A minibinder for the bacterial protein HapK

The target is the bacterial REDY-like protein HapK: MQTPPNLFILYTLKQGVSPQAFEDWVITTDQPAMRSLARVQSFRTYRAERLLMGEGAPGISYIEAFAIPDLEGFTAEDMAGETVQSIMGAFMGFADAPQFIVVSEIK

The starting design is an 89-residue minibinder: NREERLRELRIALRFLFVMIKILFRAFAKLAGLLERLKRRLPKAGGDEREELRKEIEIAEYNMEKSREQMIKYAEEFVRVLEAFEELER

Co-folded model of the target and the binder:
């Protein structure tokens, strides 16, 4: 049984950021780097394509889902490391007003 | 329980600290970029001048956004710290 995601990140891109440039970075850099960390059991990035119903664009452009069951260890150790600081530095250059939401699966 | 809540608050404090540091670095980088673009602008003409004006506007916008987010994270940091200290009593 796979560990369900416990951290979601919702955001839009900053003005002037190419969606293609961002998504290229996600595939080539973001995902491989974050997936290399032992505490990150899974990581997926989703583009918000459209509202299923209603008018206009979704209020967010991207959704990220992490499975990091040891968030305490991650924030204490991985976030102090070069990998996470480099990735989060680049991410904050792309993302506008991201929300970091800790969730629990209802079962 | 009290220990679980203290752990949650500690996680938030560590996260917020890193976010504030990252945003400050982003703000400083944008300030440097803005200075370089403004030095190039009087020497540019035609399409390059128009592109530089657009880049300057984007850099200024992104600097303001970084500043706003830093303030929000700093306010949240203080709130979380106060909650942590109160619970620790």
């Amino acid at each position: 049984m796979q560990t369900p995601p416990n951290l979601f990140i919702l955001y839009t891109l900053k003005q002037g950021v190419s969606p293609q440039a961002f998504e290229d970075w996600v595939i080539t850099t973001d995902q491989p780097a974050m997936r290399s960390l032992a505490r990150v059991q899974s990581f997926r990035t989703y583009r918000a394509e459209r509202l299923l119903m209603g008018e206009g664009a979704p209020g967010i452009s991207y959704i990220e889902a992490f499975a990091i069951p040891d968030l305490e260890g991650f924030t204490a150790e991985d976030m102090a490391g070069e990998t996470v600081q480099s990735i989060m530095g680049a991410f904050m250059g792309f993302a506008d007003a991201p929300q970091f939401i800790v969730v629990s699966e209802i079962k | 329980n009290r220990e679980e809540r203290l752990r949650e608050l500690r996680i938030a404090l560590r996260f917020l600290f890193v976010m504030i540091k990252i945003l400050f670095r982003a703000f400083a980088k944008l300030a440097g970029l803005l200075e370089r673009l403004k030095r190039r602008l009087p020497k540019a003409g035609g399409d390059e001048r128009e592109e530089l004006r657009k880049e300057i506007e984007i850099a200024e916008y992104n600097m303001e956004k970084s500043r706003e987010q830093m303030i929000k994270y700093a306010e949240e940091f203080v709130r979380v710290l106060e909650a942590f200290e109160e619970l620790e009593r």

Nothing here comes from experimental measurement: structures and outcomes alike are computational predictions.

Trial 1 makes K21L in the starting design, which serves as the template until a variant outranks it. The binder's K21, on helix 1, only grazes target Q85. The variant ranks about the same and is not kept. L21 has no steady contact with the target, and binder I58 and N62 lose their packing on target G16 and K14, respectively. The lysine appears to contribute little in this template.

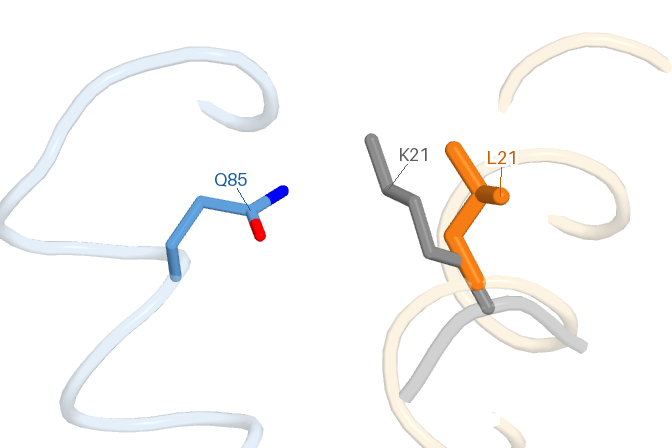
K21L beside target Q85, with the old side chain in gray, the new one in orange and the target in blue. Only one of the repeated predictions is pictured each time, with dashes for its possible hydrogen bonds; the description keeps to bonds found in a majority of the models.

Trial 2 combines R10K and F15V on helix 1. R10 forms a salt bridge with target E72, and F15 rests against target M79, M88 and F100. The pair ranks worse, so the template stays. K10 hardly reaches E72, and V15 retains only M79. Lysine keeps the charge but lacks the reach and broad hydrogen-bonding group of arginine, while valine covers less hydrophobic surface than phenylalanine. Either loss could be responsible.

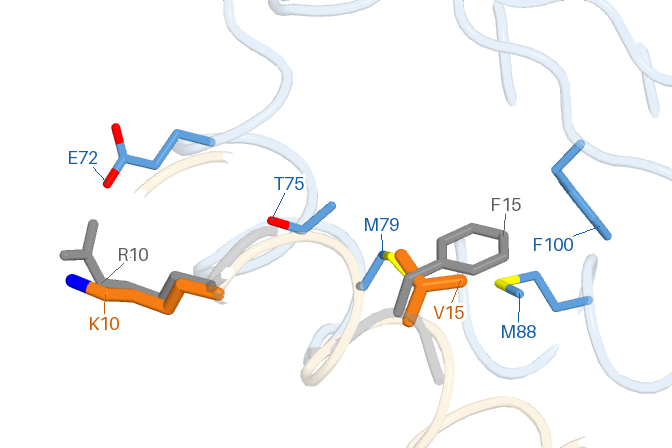
F15V and R10K with target E72, T75, M79, M88 and F100.

Trial 3 pairs I11V on helix 1 with Y61T on helix 2. I11 lies against target L71 and E72, and Y61 against target Q15. The ranking is essentially unchanged, as is the template. V11 keeps the same partners, T61 only brushes Q15, and binder K65 comes to rest on target D96. A slightly smaller branched side chain seems sufficient at position 11.

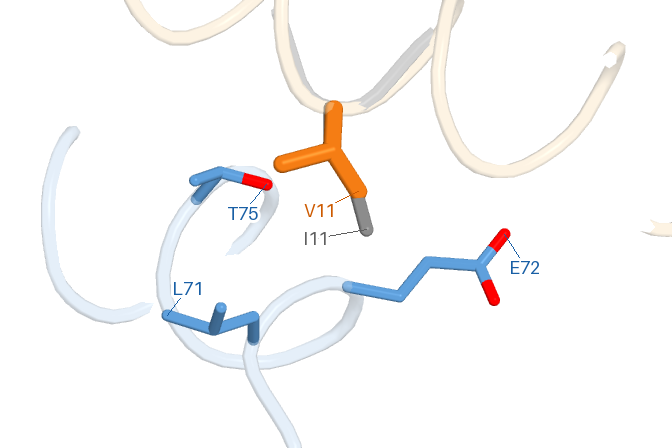
I11V with target L71, E72 and T75.

Trial 4 makes R25N on helix 1, where the arginine hydrogen bonds to target Q85. It ranks level with the template and is set aside. The shorter asparagine finds no steady partner, and binder I58 loses its packing on target G16. The hydrogen bond is probably worth little, as is common when water can satisfy the same polar groups.

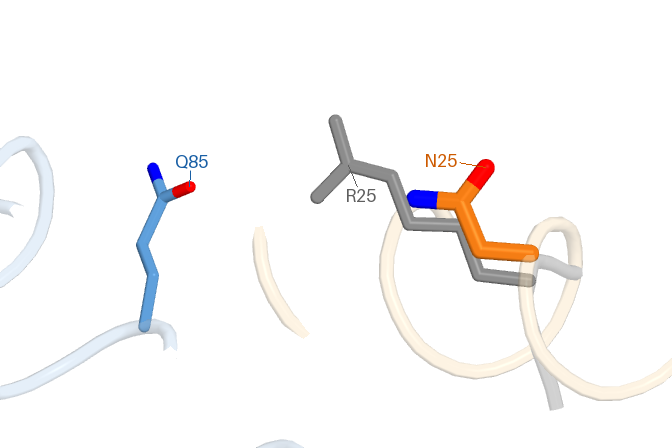
R25N with target Q85.

Trial 5 introduces R7K, F15A, E57R and E88A. R7 leans on target E72 and F15 on target M79, M88 and F100, while E57 and E88, on helix 2, make no lasting target contact. The set ranks about the same and is not carried forward. K7 adds a salt bridge with E72, A15 keeps only M79, and the helix 2 positions remain unengaged. Either the ring at position 15 is dispensable or the other substitutions offset its loss.

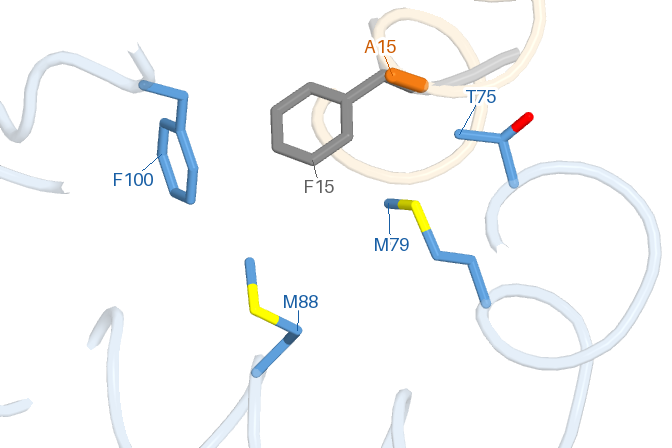
F15A with target T75, M79, M88 and F100.

Trial 6 makes Y61Q, replacing the tyrosine that lies against target Q15. It ranks neither better nor worse, leaving the template in place. Q61 hydrogen bonds to Q15, but binder R25, I58 and N62 lose their respective contacts with target Q85, G16 and K14. The gain and losses may cancel, or all may be minor.

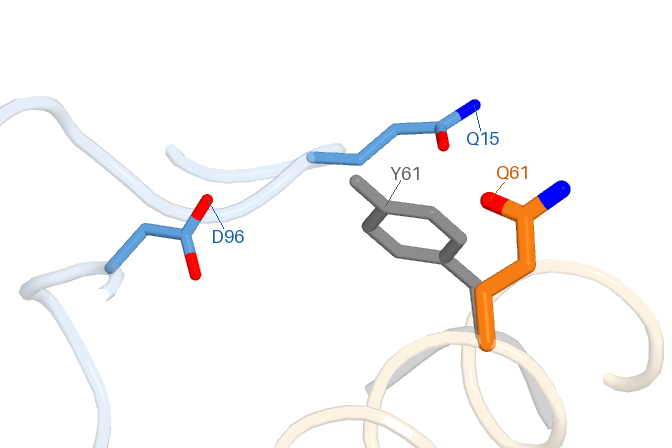
Y61Q with target Q15 and D96.

Trial 7 combines R7Y, R10Y, I11L and Y73F. R7, R10 and I11 gather around target E72, with R10 supplying the salt bridge and I11 also touching target L71. Y73, on helix 2, skims target P98 and F100. This variant ranks far worse and is dropped. Y7 lies against E72 and hydrogen bonds to it, L11 exchanges L71 for target T75, and neither Y10 nor F73 holds a steady contact. Removing the positive charges beside the glutamate is a plausible cause, although no substitution is tested alone.

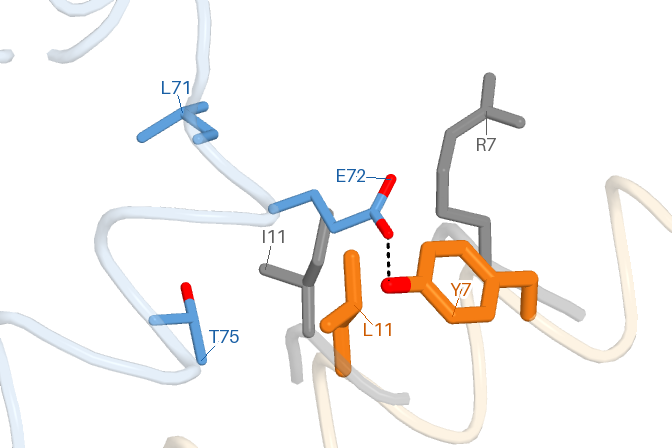
I11L and R7Y with target L71, E72 and T75.

Trial 8 makes V18F and I22F on helix 1. V18 contacts target M79, and I22 contacts target M88 and M92. The pair ranks better and becomes the template. F18 spreads over target M79, V84 and M88, and F22 over target Q85, M88 and G89. Binder K21 takes over from R25 in hydrogen bonding to Q85, binder Q69 meets target A97, and binder Y73 hydrogen bonds to the backbone of target P98. Flexible methionine side chains fit well around aromatic rings, so fuller coverage of this helical surface probably helps, though the share of each ring is unresolved.

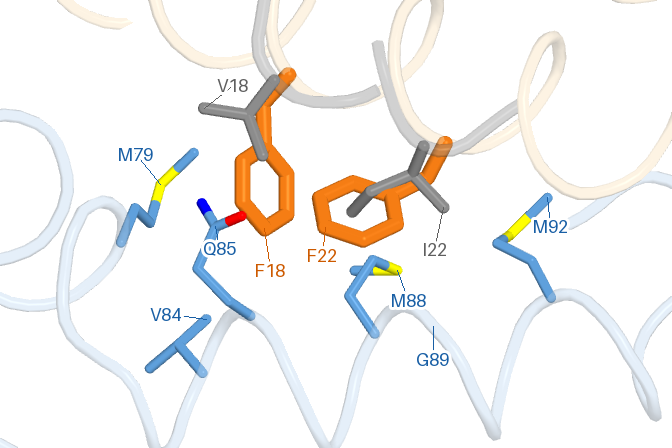
I22F and V18F with target M79, V84, Q85, M88, G89 and M92.

Trial 9 alters helix 2 with Y61I, K65F, S66Q and Y73F. Y61 rests on target Q15, K65 and S66 lightly touch target D96 and K14, respectively, and Y73 bonds to the backbone of target P98. The result ranks about even, and the template is retained. F65 settles against D96 and Q66 hydrogen bonds to K14, whereas I61 and F73 only graze their partners. Binder N62 gains target Q15, and binder I58 loses target G16. Contacts along these target loops seem to be exchanged without net benefit.

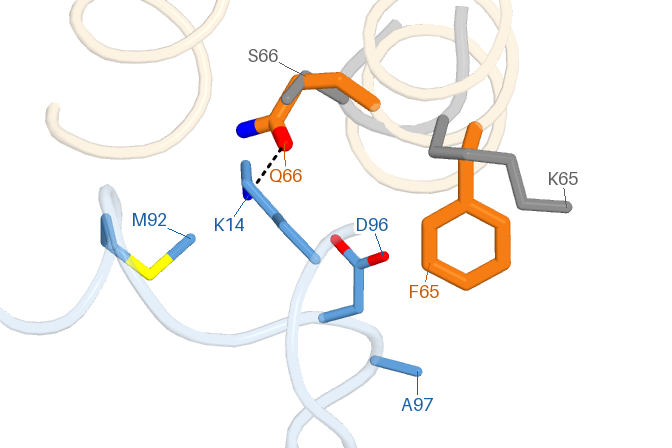
S66Q and K65F with target K14, M92, D96 and A97.

Trial 10 pairs F15L with S66N. In this template F15 touches target T75, M79 and F100, and S66 just reaches target K14. The variant ranks worse and is discarded. L15 keeps T75 and M79 but loses F100, N66 remains marginal, and binder R14 gains a hydrogen bond to the backbone of target E72. The lost F100 contact is a tempting explanation, but it also disappears in trial 5 without a net penalty. The contacts do not settle the cause.

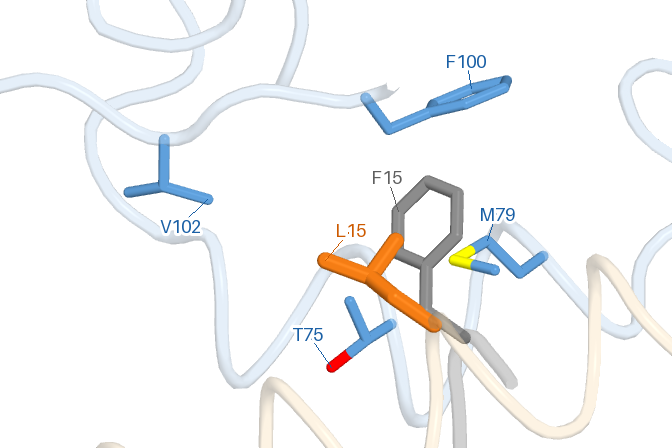
F15L with target T75, M79, F100 and V102.

Trial 11 makes L23A on helix 1, where the leucine presses against target M92. This single substitution ranks better and joins the template. A23 scarcely touches M92, which now meets binder A26. Binder F18 shifts from target V84 and M88 toward A80 and Q85, and binder F15 loses target T75. The leucine may have been crowding the methionine, so that trimming it lets the helix sit more comfortably.

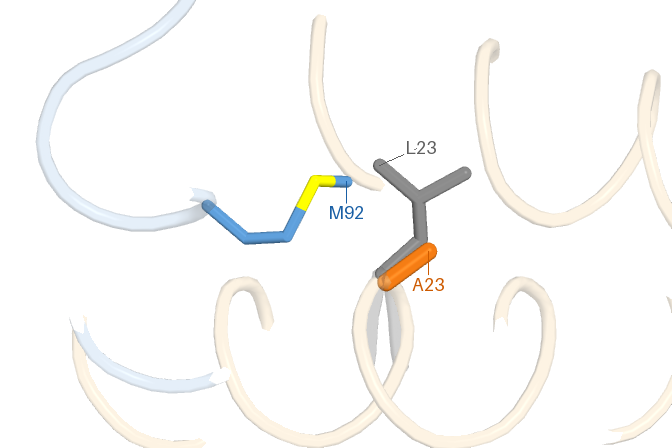
L23A with target M92.

Trial 12 makes Y73M, at a tyrosine that now has only glancing contact with target M92, P98 and F100. The ranking holds steady, and the substitution is not adopted. M73 has no consistent partner, which suggests that this position bears little of the interface.

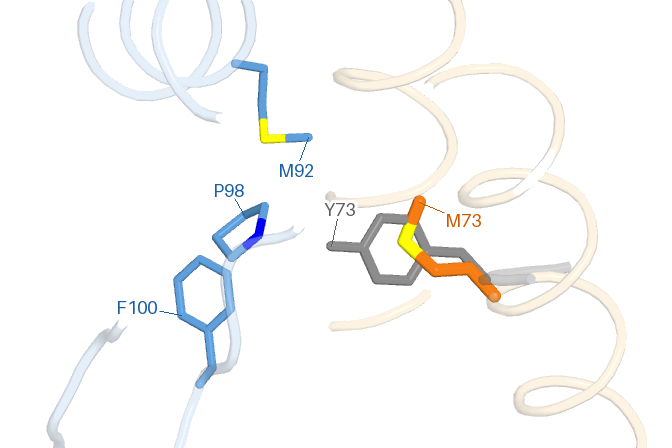
Y73M with target M92, P98 and F100.

Trial 13 combines K21E and I58T. K21 hydrogen bonds to target Q85, and I58, on helix 2, sits against target Q15. The pair ranks alongside the template without replacing it. E21 largely lets go of Q85, but binder R25 resumes its hydrogen bond there, perhaps compensating. T58 still meets Q15, and binder F15 regains target T75.

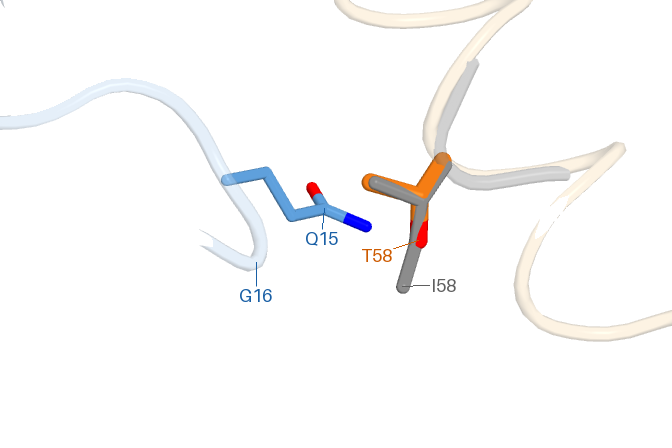
I58T with target Q15 and G16.

Trial 14 makes R14N, F15A, A26D and K43A, all on helix 1. Binder R14 lies on target T75 and A76, F15 on target M79 and F100, and A26 on target M92, while K43 has no stable contact. The set ranks better and becomes the template. D26 keeps M92 and adds a salt bridge with target K14. N14 retains the arginine's partners, A15 only brushes T75 and M79, A43 stays unengaged, and binder F18 loses target Q85. The new charge pair is an attractive explanation, but the gain can be assigned only to the group.

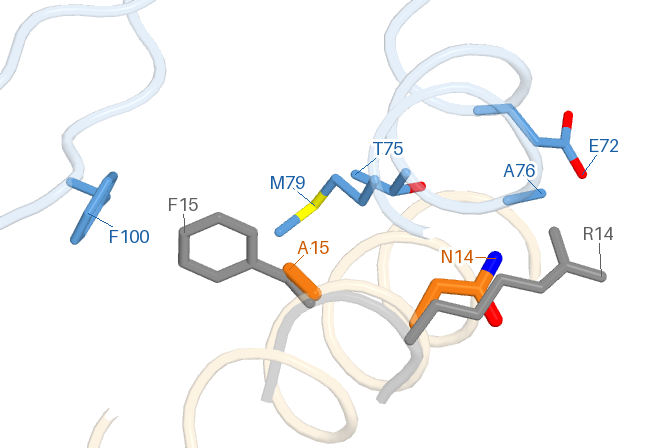
R14N and F15A with target E72, T75, A76, M79 and F100.

Trial 15 introduces R7H, F18I, L30M and Y61W. R7 now forms a salt bridge with target E72, F18 covers target M79 and A80, L30 on helix 1 grazes target K14, and Y61 rests on target Q15. The combination ranks far worse, and the template stands. H7 touches and hydrogen bonds to E72 without a salt bridge, I18 loses A80, M30 has no steady partner, and W61 keeps Q15. Binder F22 moves from target M92 to G89, and binder N14 gains a hydrogen bond to target T75. Weaker charge pairing and reduced hydrophobic coverage may both contribute.

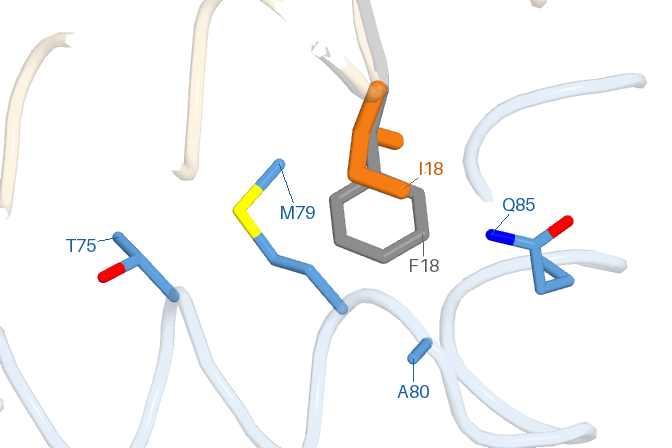
F18I with target T75, M79, A80 and Q85.

Trial 16 makes F18I alone, replacing the ring that covers target M79 and A80. It ranks worse and is not kept. Again I18 holds only M79, and binder F22 trades target M92 for G89. The ring therefore seems both to cover its own patch and to help position its neighbor. The drop is smaller than in trial 15, suggesting that the other substitutions there carry an additional cost.

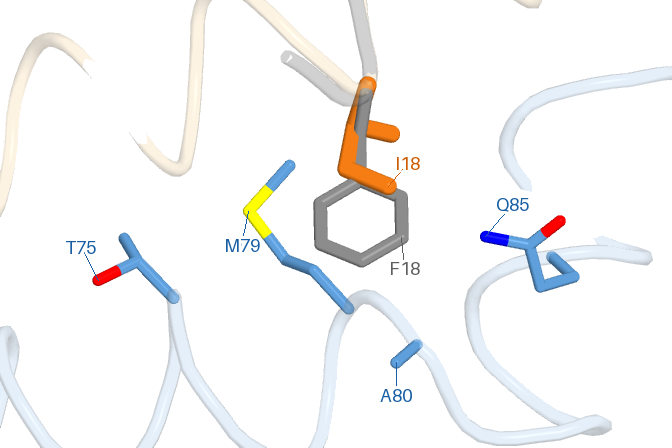
The single substitution F18I with target T75, M79, A80 and Q85.

Trial 17 pairs R7K with S66T. R7 is salt-bridged to target E72, and S66 has no steady contact in this template. The variant ranks about the same, so the template remains. K7 lies against E72 without the salt bridge, and T66 just touches target K14. As in trial 5, lysine seems acceptable at position 7, perhaps because it preserves the charge while binder R10 remains in place.

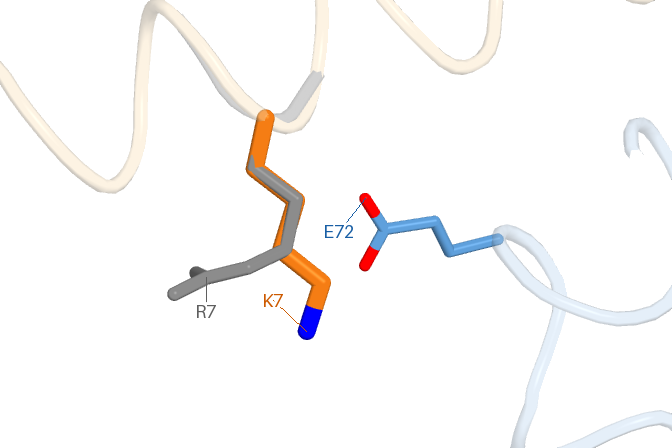
R7K with target E72.

The best design is the template from trial 14, carrying R14N, F15A, V18F, I22F, L23A, A26D and K43A. It ranks far better than the starting design, and its interface is predicted with confidence.

Its sequence is: NREERLRELRIALNALFFMIKFAFRDFAKLAGLLERLKRRLPAAGGDEREELRKEIEIAEYNMEKSREQMIKYAEEFVRVLEAFEELER

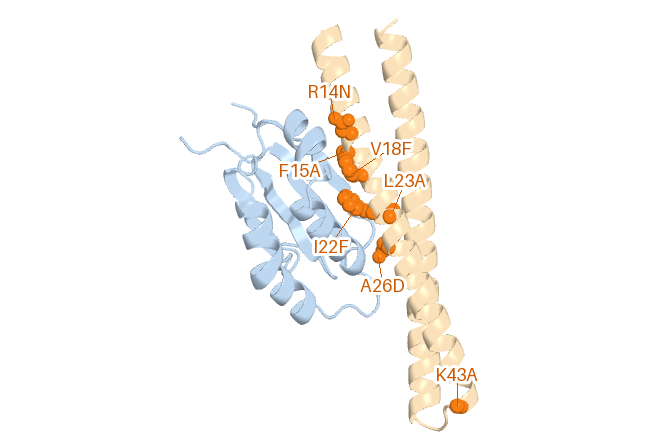
The whole final complex, with the target in pale blue, the binder in pale orange and the side chains that differ from the start as orange spheres.

The predictions favor a binder whose helix 1 lays hydrophobic side chains across the methionine-rich surface of HapK. Binder F18 covers target M79 and A80, binder M19 meets target M88, M92 and F100, and binder F22 meets target Q85, M88 and M92. The case for an aromatic ring is firmest at position 18, since F22 is tested only in a pair and M19 is never varied. Bulk is not favored everywhere: alanine outranks leucine at position 23. The best design also has alanine at position 15, where valine and leucine appear only in pairs that rank worse.

Around this center, the predictions favor complementary charges, with binder R7 and R10 facing target E72 and binder D26 facing target K14, although the evidence comes from combined substitutions. Isoleucine or valine serves at binder position 11. The hydrogen bonds to target Q85 and the contacts of binder helix 2 around target Q15 tolerate several changes with little effect. The changes to avoid are replacing the ring at position 18 with isoleucine, restoring leucine at position 23 and, probably, stripping the positive charge from positions 7 and 10.